Nanobody Against a Bacterial Nucleotidyltransferase Family Protein: Worked Problems in Interface Design

The target is a nucleotidyltransferase family protein from Verrucomicrobiota, and the sequence shown may be only one domain of it.

Target sequence: MGLSKDWREFLELLNSRGVDYVIVGAHSLALHGRPRYTGDLDILVRSTPENARMLVDILNEFGFAASGFKESDFLKAEQLIQLGRAPTRIDLLTSISGVSSEEAFATKVSAELDGISVFVLAKDALIRNKRAVGRPQDLADLDVLDS

Starting nanobody (VHH) sequence: QVQLQESGGGLVQAGGSLRLSCAASGGVSSLGFMAWFRQAPGKAREFAAGIDLRSGITDYEDSVKGRFTISRDNAKNTMYLQMNSLKPEDTAVYYCAAIAYRRSSDDLGGLIYAYWGKGTQVTVSS

Predicted structure:
């Protein structure tokens, strides 16, 4: 099972530009040993002026130039920027529940996703995130992670 | 900015034909790819057909290949989906999607499309 081409393309752009990011959500669960693909790729991005500038440049290159994204869209907590719609969507987040951005980035771990080097939310942080969100699927995911 | 408006949906008997249209406006000179997606009741949205507006290369989901033809009128900023030999399984809301110019891809169903229409209903009765 592999990533869609545009998920791969986007991750490669993040890496080549040196964007500070952490994969979260279902794909972070898969990188901790429970492979499961979903319709969304969820990415926490660090809210710094340099990161925001790079993200706007990437979005313009990725075909979103007419969408009007601005650096300020990435500099506030609790922002969700959705790129596309199912079946191929990327969600860019400036914060997640249960884990501060400072902790998420300080403890992020390296992993490989479908041949691409990436950064992923650490297992302990993922557990706290799932616990804080608390939807039935998130609680089911906790049972798998707590071993 | 970019706006997409679908038309041409309706009710048709199995074996029949429909032609869907998607009119694009606002910033359309920058579009590089367009596609049709469809969503049947209770099912996930799926790619049906796509076109690279620069090269003219097209891509189709296997279940529609040979029955559906995507095309564009270069003069009108309008994309079409000719749907022949329709089956009840083709019943869905059909969405037009588009994205601006970027590096080409041979997997048009795997692209992340930035602009979406509101959809047009196609119902195929047996």
């Amino acid at each position: 099972m592999g990533l869609s081409k545009d998920w791969r393309e986007f991750l490669e752009l993040l890496n080549s530009r040196g964007v500070d990011y952490v994969i979260v959500g279902a794909h972070s669960l898969a990188l901790h040993g429970r492979p499961r693909y979903t319709g969304d790729l969820d990415i926490l991005v660090r809210s710094t002026p340099e990161n925001a500038r790079m993200l706007v440049d990437i979005l313009n290159e990725f075909g979103f130039a007419a969408s009007g994204f601005k650096e300020s869209d990435f500099l506030k907590a609790e922002q969700l920027i959705q790129l596309g719609r199912a079946p191929t969507r990327i969600d860019l987040l400036t914060s997640i529940s249960g884990v501060s951005s400072e902790e998420a980035f300080a403890t992020k771990v390296s992993a490989e996703l479908d041949g691409i080097s990436v950064f992923v939310l650490a297992k302990d942080a993922l557990i706290r995130n799932k616990r804080a969100v608390g939807r039935p699927q998130d609680l089911a995911d906790l049972d798998v992670l707590d071993s | 900015q970019v706006q997409l408006q679908e038309s041409g949906g309706g009710l048709v008997q199995a074996g029949g034909s429909l032609r869907l249209s998607c009119a694009a406006s606002g910033g359309v000179s920058s579009l590089g790819f367009m596609a049709w997606f469809r969503q049947a009741p209770g099912k996930a949205r799926e790619f049906a057909a796509g076109i690279d507006l620069r090269s003219g290369i097209t891509d189709y989901e296997d279940s529609v290949k040979g029955r559906f033809t995507i095309s564009r009128d270069n003069a009108k900023n309008t994309m079409y989906l000719q749907m022949n030999s329709l089956k009840p399984e083709d019943t869905a809301v059909y969405y037009c999607a588009a994205i601006a110019y970027r590096r080409s891809s041979d997997d048009l169903g795997g692209l992340i499309y930035a602009y979406w229409g509101k959809g047009t209903q196609v119902t195929v009765s047996s």

Residues are numbered sequentially along each chain as shown, so the nanobody numbers may differ from standard antibody schemes.

The binding site on the target mixes charge and grease. One helix presents K5, D6 and E9. Beside it lies an oily patch made of F62, F64, L83 and I90, and the loop R85, A86, P87 and T88 forms another edge. The nanobody reaches this site mainly through CDR3, its longest and most variable loop. In the starting model, binder I112 sits in the oily patch, I99 rests on G63 and F64, and binder R102, R103 and D106 form salt bridges with D6, E9 and K5. Framework residues F37, R45 and W116 touch the loop from P87 back to R85.

Nobody has measured binding here: structures and effects alike are computed by a structure prediction model. Each candidate below is compared with the parent, meaning the best design so far, and replaces it only if predicted to be better.

1. Problem: The parent is the starting design. Binder Y113, near the end of CDR3, lies at the margin of the interface, only lightly touching target F64, G84 and R85. Estimate whether Y113Q improves, impairs or maintains binding. Solution: Likely impairs, and by a large predicted margin. The model no longer settles on a dependable placement for the nanobody, so Q113 has no contacts to read. The light contacts of Y113 do not explain so large a drop. One inference is that the loop needs the tyrosine's aromatic ring, which glutamine lacks. The parent is unchanged.

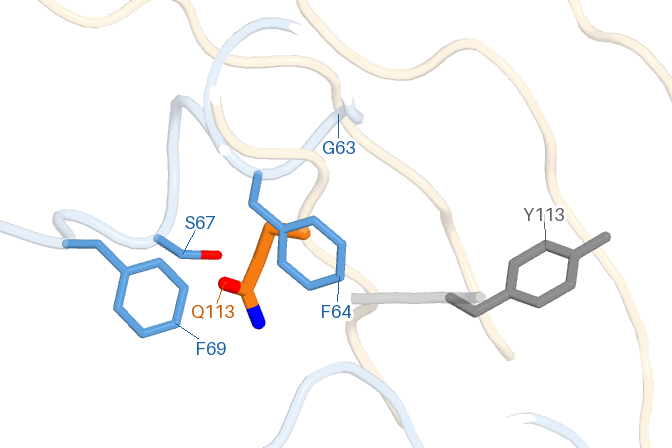
Close-up of Y113Q laid onto the earlier design's pose, with the old side chain in gray, the new one in orange and target residues G63, F64, S67 and F69 in blue. Dashes in these pictures mark polar contacts in a single prediction; only those that persist from model to model count as bonds in the text.

2. Problem: Binder I99, early in CDR3, rests on target G63 and F64, close to the acidic D6. If we swap in the I99R variant, does the binder hold onto the target any differently? Solution: Yes, it is predicted to hold on better, by a plain margin. R99 forms a salt bridge with D6 and hydrogen-bonds to the backbone of F62. Elsewhere S105 now touches K5 and G110 pairs with D6 backbone to backbone, while R102 gives up its salt bridge with D6 and R45 its contact with A86. The likely reason is charge: arginine suits an acidic neighbor better than isoleucine does. I99R is carried forward into the new parent.

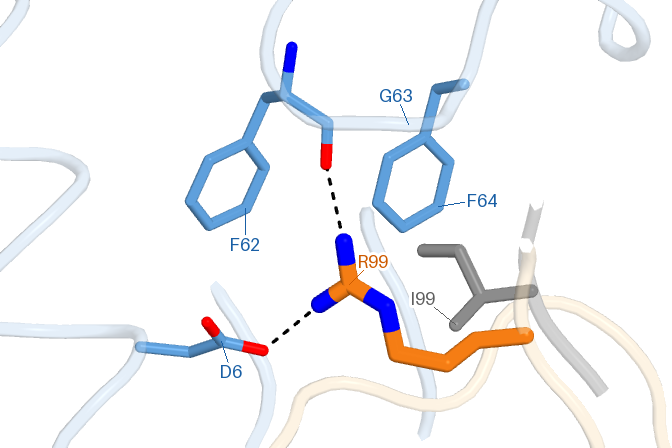
Close-up of I99R with target residues D6, F62, G63 and F64.

3. Problem: Binder G110, in the later half of CDR3, has no side chain and meets target D6 through a backbone-to-backbone hydrogen bond. What does G110L do to the strength of the complex? Solution: It weakens it, with a large predicted loss. The model finds no reliable pose for this candidate, so the fate of the D6 hydrogen bond cannot be read. A fair inference is that leucine's bulk does not fit where the backbone runs so close to the target. The parent stays as it was.

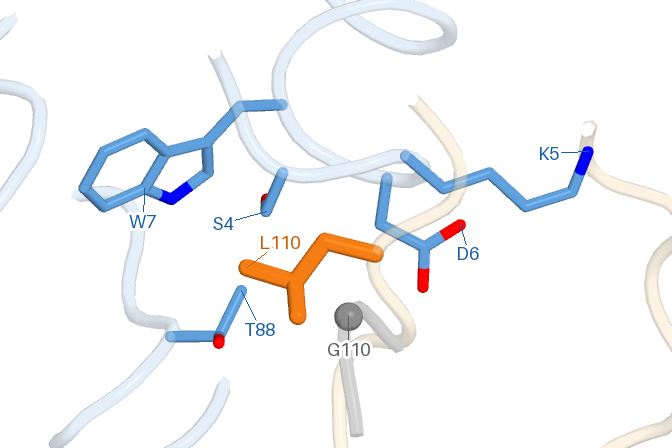
Close-up of G110L laid onto the earlier design's pose, with target residues S4, K5, D6, W7 and T88.

4. Problem: Binder I112 is the greasy center of CDR3, set among target F62, F64, L83, T88 and I90, with its backbone hydrogen-bonded to D6. Does I112V disrupt the binder's association with the target? Solution: No, association is predicted to be promoted, and strongly. V112 keeps every one of the contacts I112 had, so the position itself does not show why. The visible gains are next door: L111 now reaches K5 and its backbone hydrogen-bonds to T88, and D107 also touches K5. Perhaps the slightly smaller valine lets the loop settle closer. I112V joins I99R in the new parent.

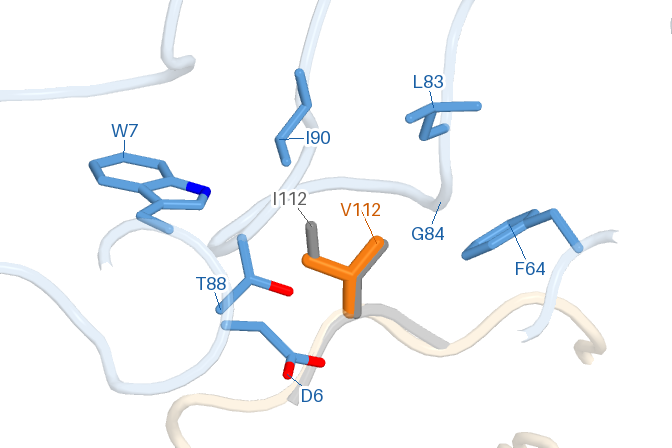
Close-up of I112V with target residues D6, W7, F64, L83, G84, T88 and I90.

5. Problem: The same central position can be made polar. Hey, V112S: good idea or bad idea for binding? Solution: Bad idea; binding is predicted to drop a long way. S112 keeps the backbone hydrogen bond to D6 and adds a side-chain hydrogen bond to the backbone of T88, but it loses touch with F62, F64, L83 and I90. R102 also loses its salt bridge with E61. The inference is that a small polar side chain cannot replace valine in an oily patch, even with an extra hydrogen bond. The parent keeps V112.

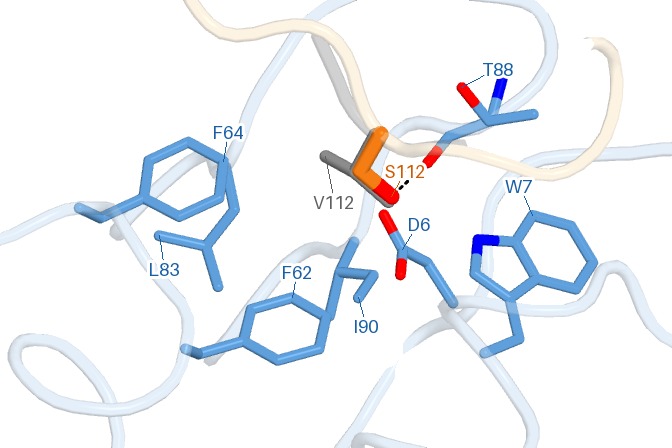
Close-up of V112S with target residues D6, W7, F62, F64, L83, T88 and I90.

6. Problem: Binder L111 lies against target K5 and D6, and its backbone hydrogen-bonds to T88. Estimate whether L111P improves, impairs or maintains binding. Solution: Likely impairs, with a large predicted effect. The nanobody has no trustworthy position in the model, so none of L111's contacts can be confirmed for P111. Proline's rigid ring restricts the backbone, and a plausible inference is that the loop can no longer take the shape it needs. The parent is retained.

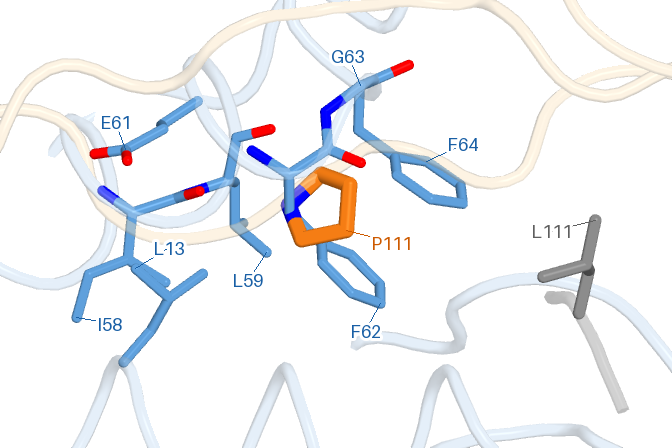
Close-up of L111P laid onto the earlier design's pose, with target residues L13, I58, L59, E61, F62, G63 and F64.

7. Problem: Binder A114, toward the end of CDR3, is a small residue resting on target F64. If we swap in the A114T variant, does the binder hold onto the target any differently? Solution: Yes, it is predicted to lose hold, by a plain margin. T114 still touches F64, and G110 gains a backbone-to-backbone hydrogen bond with K5. Against that, R102 loses its salt bridge with E61 and V112 its contact with F62. Threonine is larger than alanine, so it may nudge the loop out of its preferred fit. The parent keeps A114.

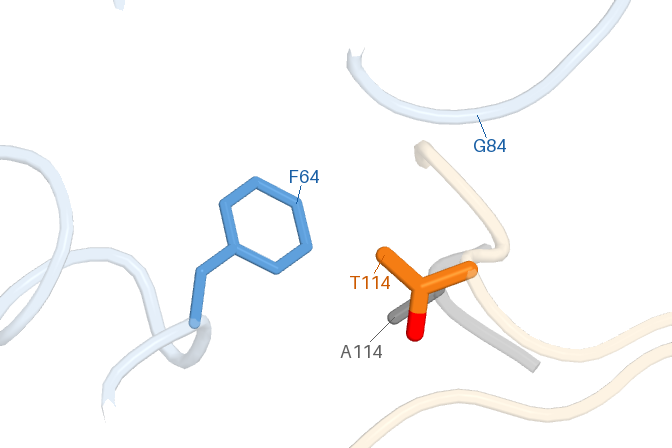
Close-up of A114T with target residues F64 and G84.

8. Problem: Position 111 can also trade grease for polarity without proline's rigidity. What does L111Q do to the strength of the complex? Solution: It weakens it, again with a large predicted loss. Q111 keeps the backbone hydrogen bond to T88 but no longer lies against K5 and D6. Farther off, R45 loses its hydrogen bond to the backbone of A86, R102 its salt bridge with E61, and S105 its contact with K5. Because the T88 bond survives, the likelier inference is that leucine's greasy side chain matters here. The parent is unchanged.

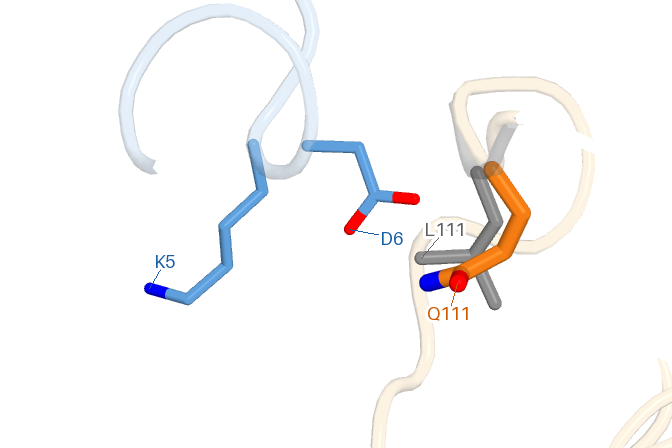
Close-up of L111Q with target residues K5 and D6.

9. Problem: In the current parent, the backbone of G110 hydrogen-bonds to target S4 as well as pairing with the backbone of D6. Does G110D disrupt the binder's association with the target? Solution: Yes, association is predicted to be disrupted, and severely. D110 lies against S4, but both backbone hydrogen bonds are gone. R103 gains a contact with E9, while L111 leaves K5, R45 lets go of A86, and R102 loses its salt bridge with E61. Size is the simplest inference: even a modest side chain seems to push the backbone away. G110 stays in the parent.

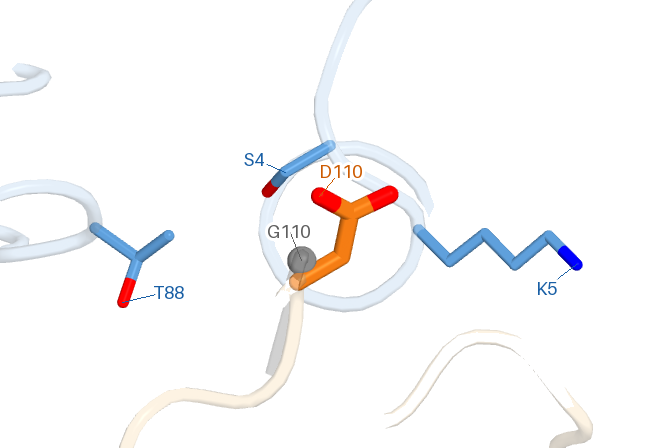
Close-up of G110D with target residues S4, K5 and T88.

10. Problem: Asparagine is about the size of aspartate but carries no charge. Hey, G110N: good idea or bad idea for binding? Solution: Bad idea; predicted affinity falls sharply. N110 keeps the backbone hydrogen bond to S4 and touches that residue, but the pairing with D6 is lost. Y115 gains a contact with A66, while S105, D107 and L111 all come away from K5. Removing the charge does not rescue the position, which fits the inference that a side chain of any kind is the difficulty. The parent stands.

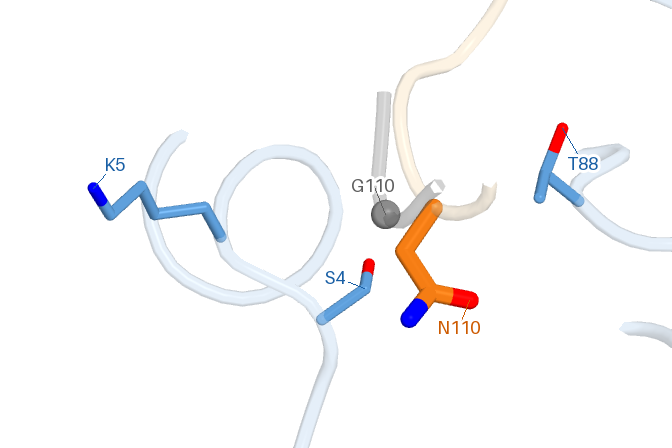
Close-up of G110N with target residues S4, K5 and T88.

11. Problem: Binder A100, next to R99, is a small residue resting on target G63. Estimate whether A100V improves, impairs or maintains binding. Solution: Likely impairs, by a large predicted margin. The whole nanobody shifts on the target, and V100 has no lasting contact there. R45 loses its hydrogen bond to the backbone of A86, and D107 its contact with K5. Valine is bulkier than alanine, so a reasonable inference is that there is no room for it beside G63. The parent keeps A100.

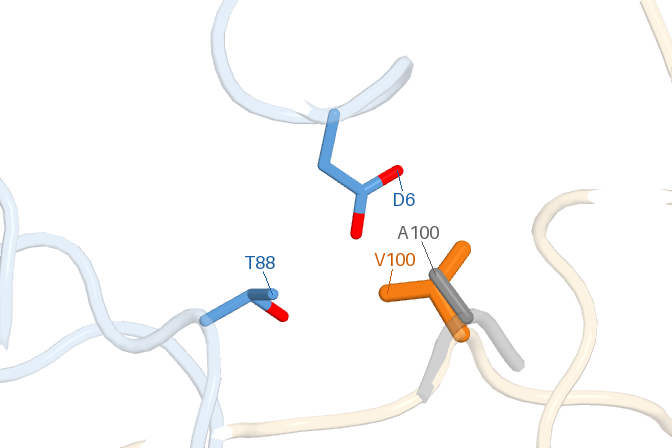
Close-up of A100V, with the old binder laid onto the new pose and target residues D6 and T88 shown.

12. Problem: Binder D107, in the middle of CDR3, is an acidic residue against the basic target K5. If we swap in the D107N variant, does the binder hold onto the target any differently? Solution: Yes, it is predicted to lose hold, by a plain margin. N107 has no steady contact with the target, and L111 also comes away from K5. Asparagine is close to aspartate in size but neutral, so the inference is that the negative charge helps next to lysine. The parent is unchanged.

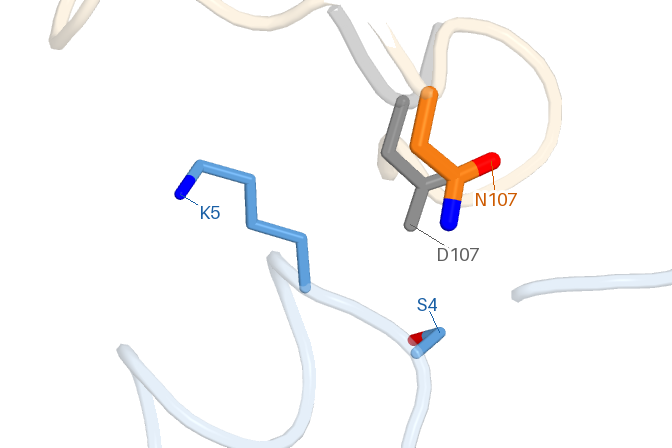
Close-up of D107N with target residues S4 and K5.

13. Problem: Glutamate brings to position 110 a longer acidic side chain than aspartate's. What does G110E do to the strength of the complex? Solution: It weakens it, with a large predicted effect. The modelled placement is too uncertain to say what E110 touches, or whether the glycine's backbone bonds to S4 and D6 survive. The inference from size still holds, since glutamate is far bulkier than glycine. The parent keeps G110.

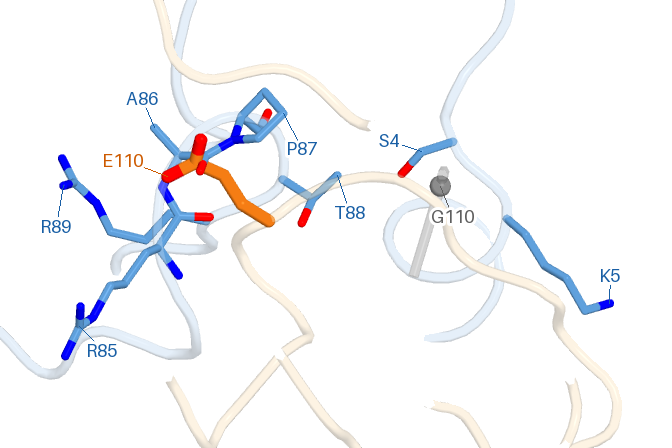
Close-up of G110E laid onto the earlier design's pose, with target residues S4, K5, R85, A86, P87, T88 and R89.

14. Problem: Binder S104, in CDR3, sits at the rim, with at most a glancing contact with target K5. Does S104R disrupt the binder's association with the target? Solution: No, association is predicted to be essentially unaffected. R104 is no closer to K5 than serine was, and no other contact changes. The side chain probably points largely into open space, where its size and charge count for little. With nothing gained, the parent keeps S104.

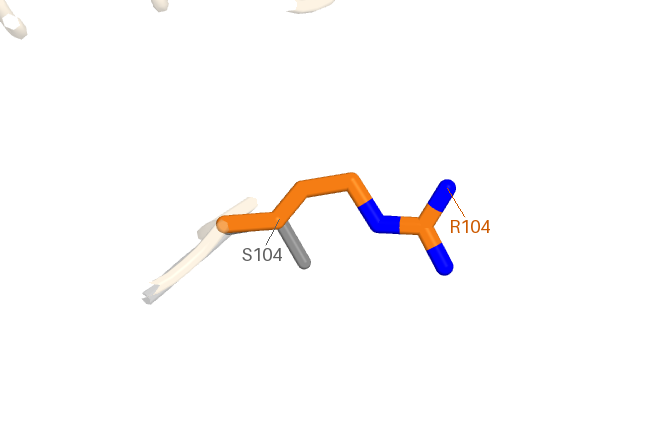
Close-up of S104R, where no target residue is close enough to be drawn.

15. Problem: Glutamine gives position 110 a long side chain that is polar but uncharged. Hey, G110Q: good idea or bad idea for binding? Solution: Bad idea; binding is predicted to drop heavily. Q110 touches S4, but the backbone hydrogen bonds to S4 and D6 disappear. R103 gains a contact with E9, while S105 and L111 leave K5. The inference is again size: the side chain appears to cost the loop its close backbone approach. The parent remains.

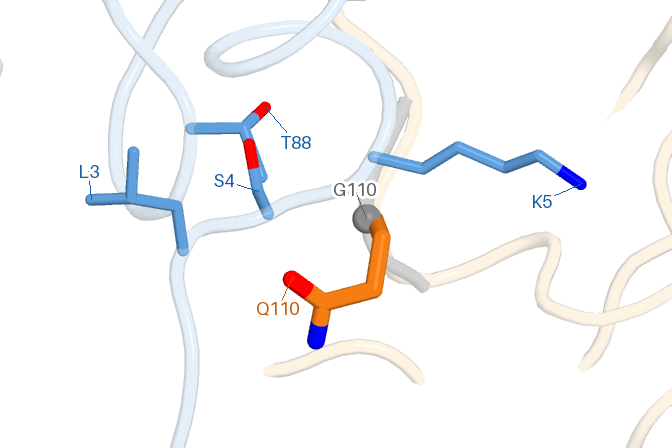
Close-up of G110Q with target residues L3, S4, K5 and T88.

16. Problem: Threonine at position 107 removes the acid and adds a branched, neutral side chain. Estimate whether D107T improves, impairs or maintains binding. Solution: Likely impairs, and the predicted loss is large. T107 has only a faint contact with K5, where D107 had a firm one. Loss of the negative charge beside lysine is the natural inference, though it does not say why threonine fares worse than asparagine did. The parent keeps D107.

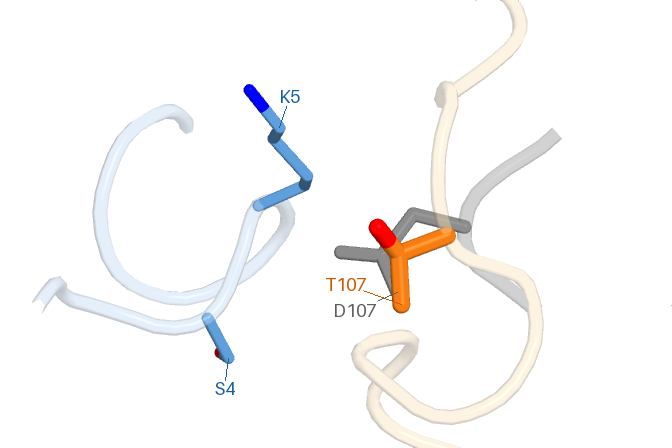
Close-up of D107T with target residues S4 and K5.

17. Problem: In the current parent, Y113 skims target G84, R85 and T88. If we swap in the Y113D variant, does the binder hold onto the target any differently? Solution: Yes, it is predicted to lose hold, by a large margin. The model cannot place this candidate with confidence, so D113 has no contacts to interpret. Aspartate, like glutamine, lacks the aromatic ring, and that shared loss is the simplest inference. The parent keeps Y113.

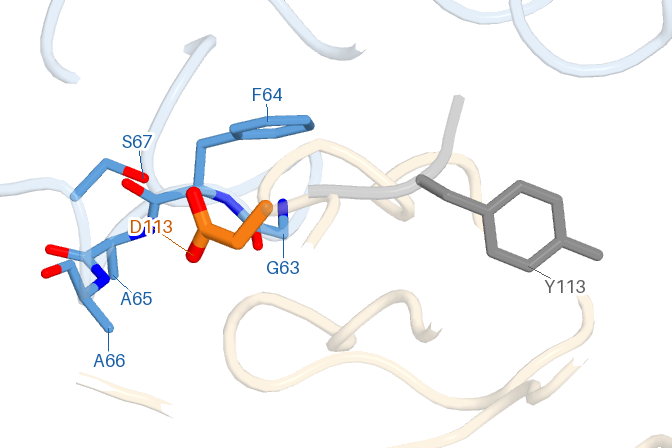
Close-up of Y113D laid onto the earlier design's pose, with target residues G63, F64, A65, A66 and S67.

The best design overall is therefore the starting nanobody with two substitutions, I99R and I112V. It is predicted to bind far better than the start.

Final sequence: QVQLQESGGGLVQAGGSLRLSCAASGGVSSLGFMAWFRQAPGKAREFAAGIDLRSGITDYEDSVKGRFTISRDNAKNTMYLQMNSLKPEDTAVYYCAARAYRRSSDDLGGLVYAYWGKGTQVTVSS

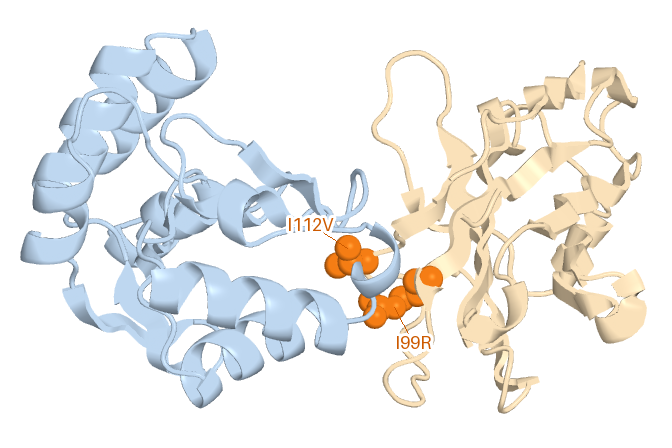
The whole final complex, with the target in pale blue, the binder in pale orange and the side chains that differ from the start as orange spheres.

What does this target want from a binder? The predictions favor a CDR3 that sets a greasy center into the patch of F62, F64, L83 and I90 and surrounds it with matched charges. At binder position 112, valine is preferred to isoleucine, and serine does poorly. Position 111 favors leucine over glutamine or proline. Position 99 favors arginine over isoleucine, with D6 as its partner, and position 107 favors aspartate beside K5 over asparagine or threonine.

Small residues matter as much. Position 110 favors glycine: leucine, aspartate, asparagine, glutamate and glutamine are all predicted to be much worse, whatever their charge or polarity. Alanine is preferred at positions 100 and 114, though only one larger replacement was tried at each. Position 113 favors tyrosine over glutamine or aspartate, for reasons its light contacts do not show. Position 104 seems tolerant, on the evidence of one substitution.

In the final model, binder R102 also forms salt bridges with E9 and E61, while F37, R45 and W116 touch P87, A86 and R85. These positions were never varied, so their importance is untested. What the predictions advise against is bulk at 100, 110 and 114, polarity at 111 and 112, and loss of the acid at 107.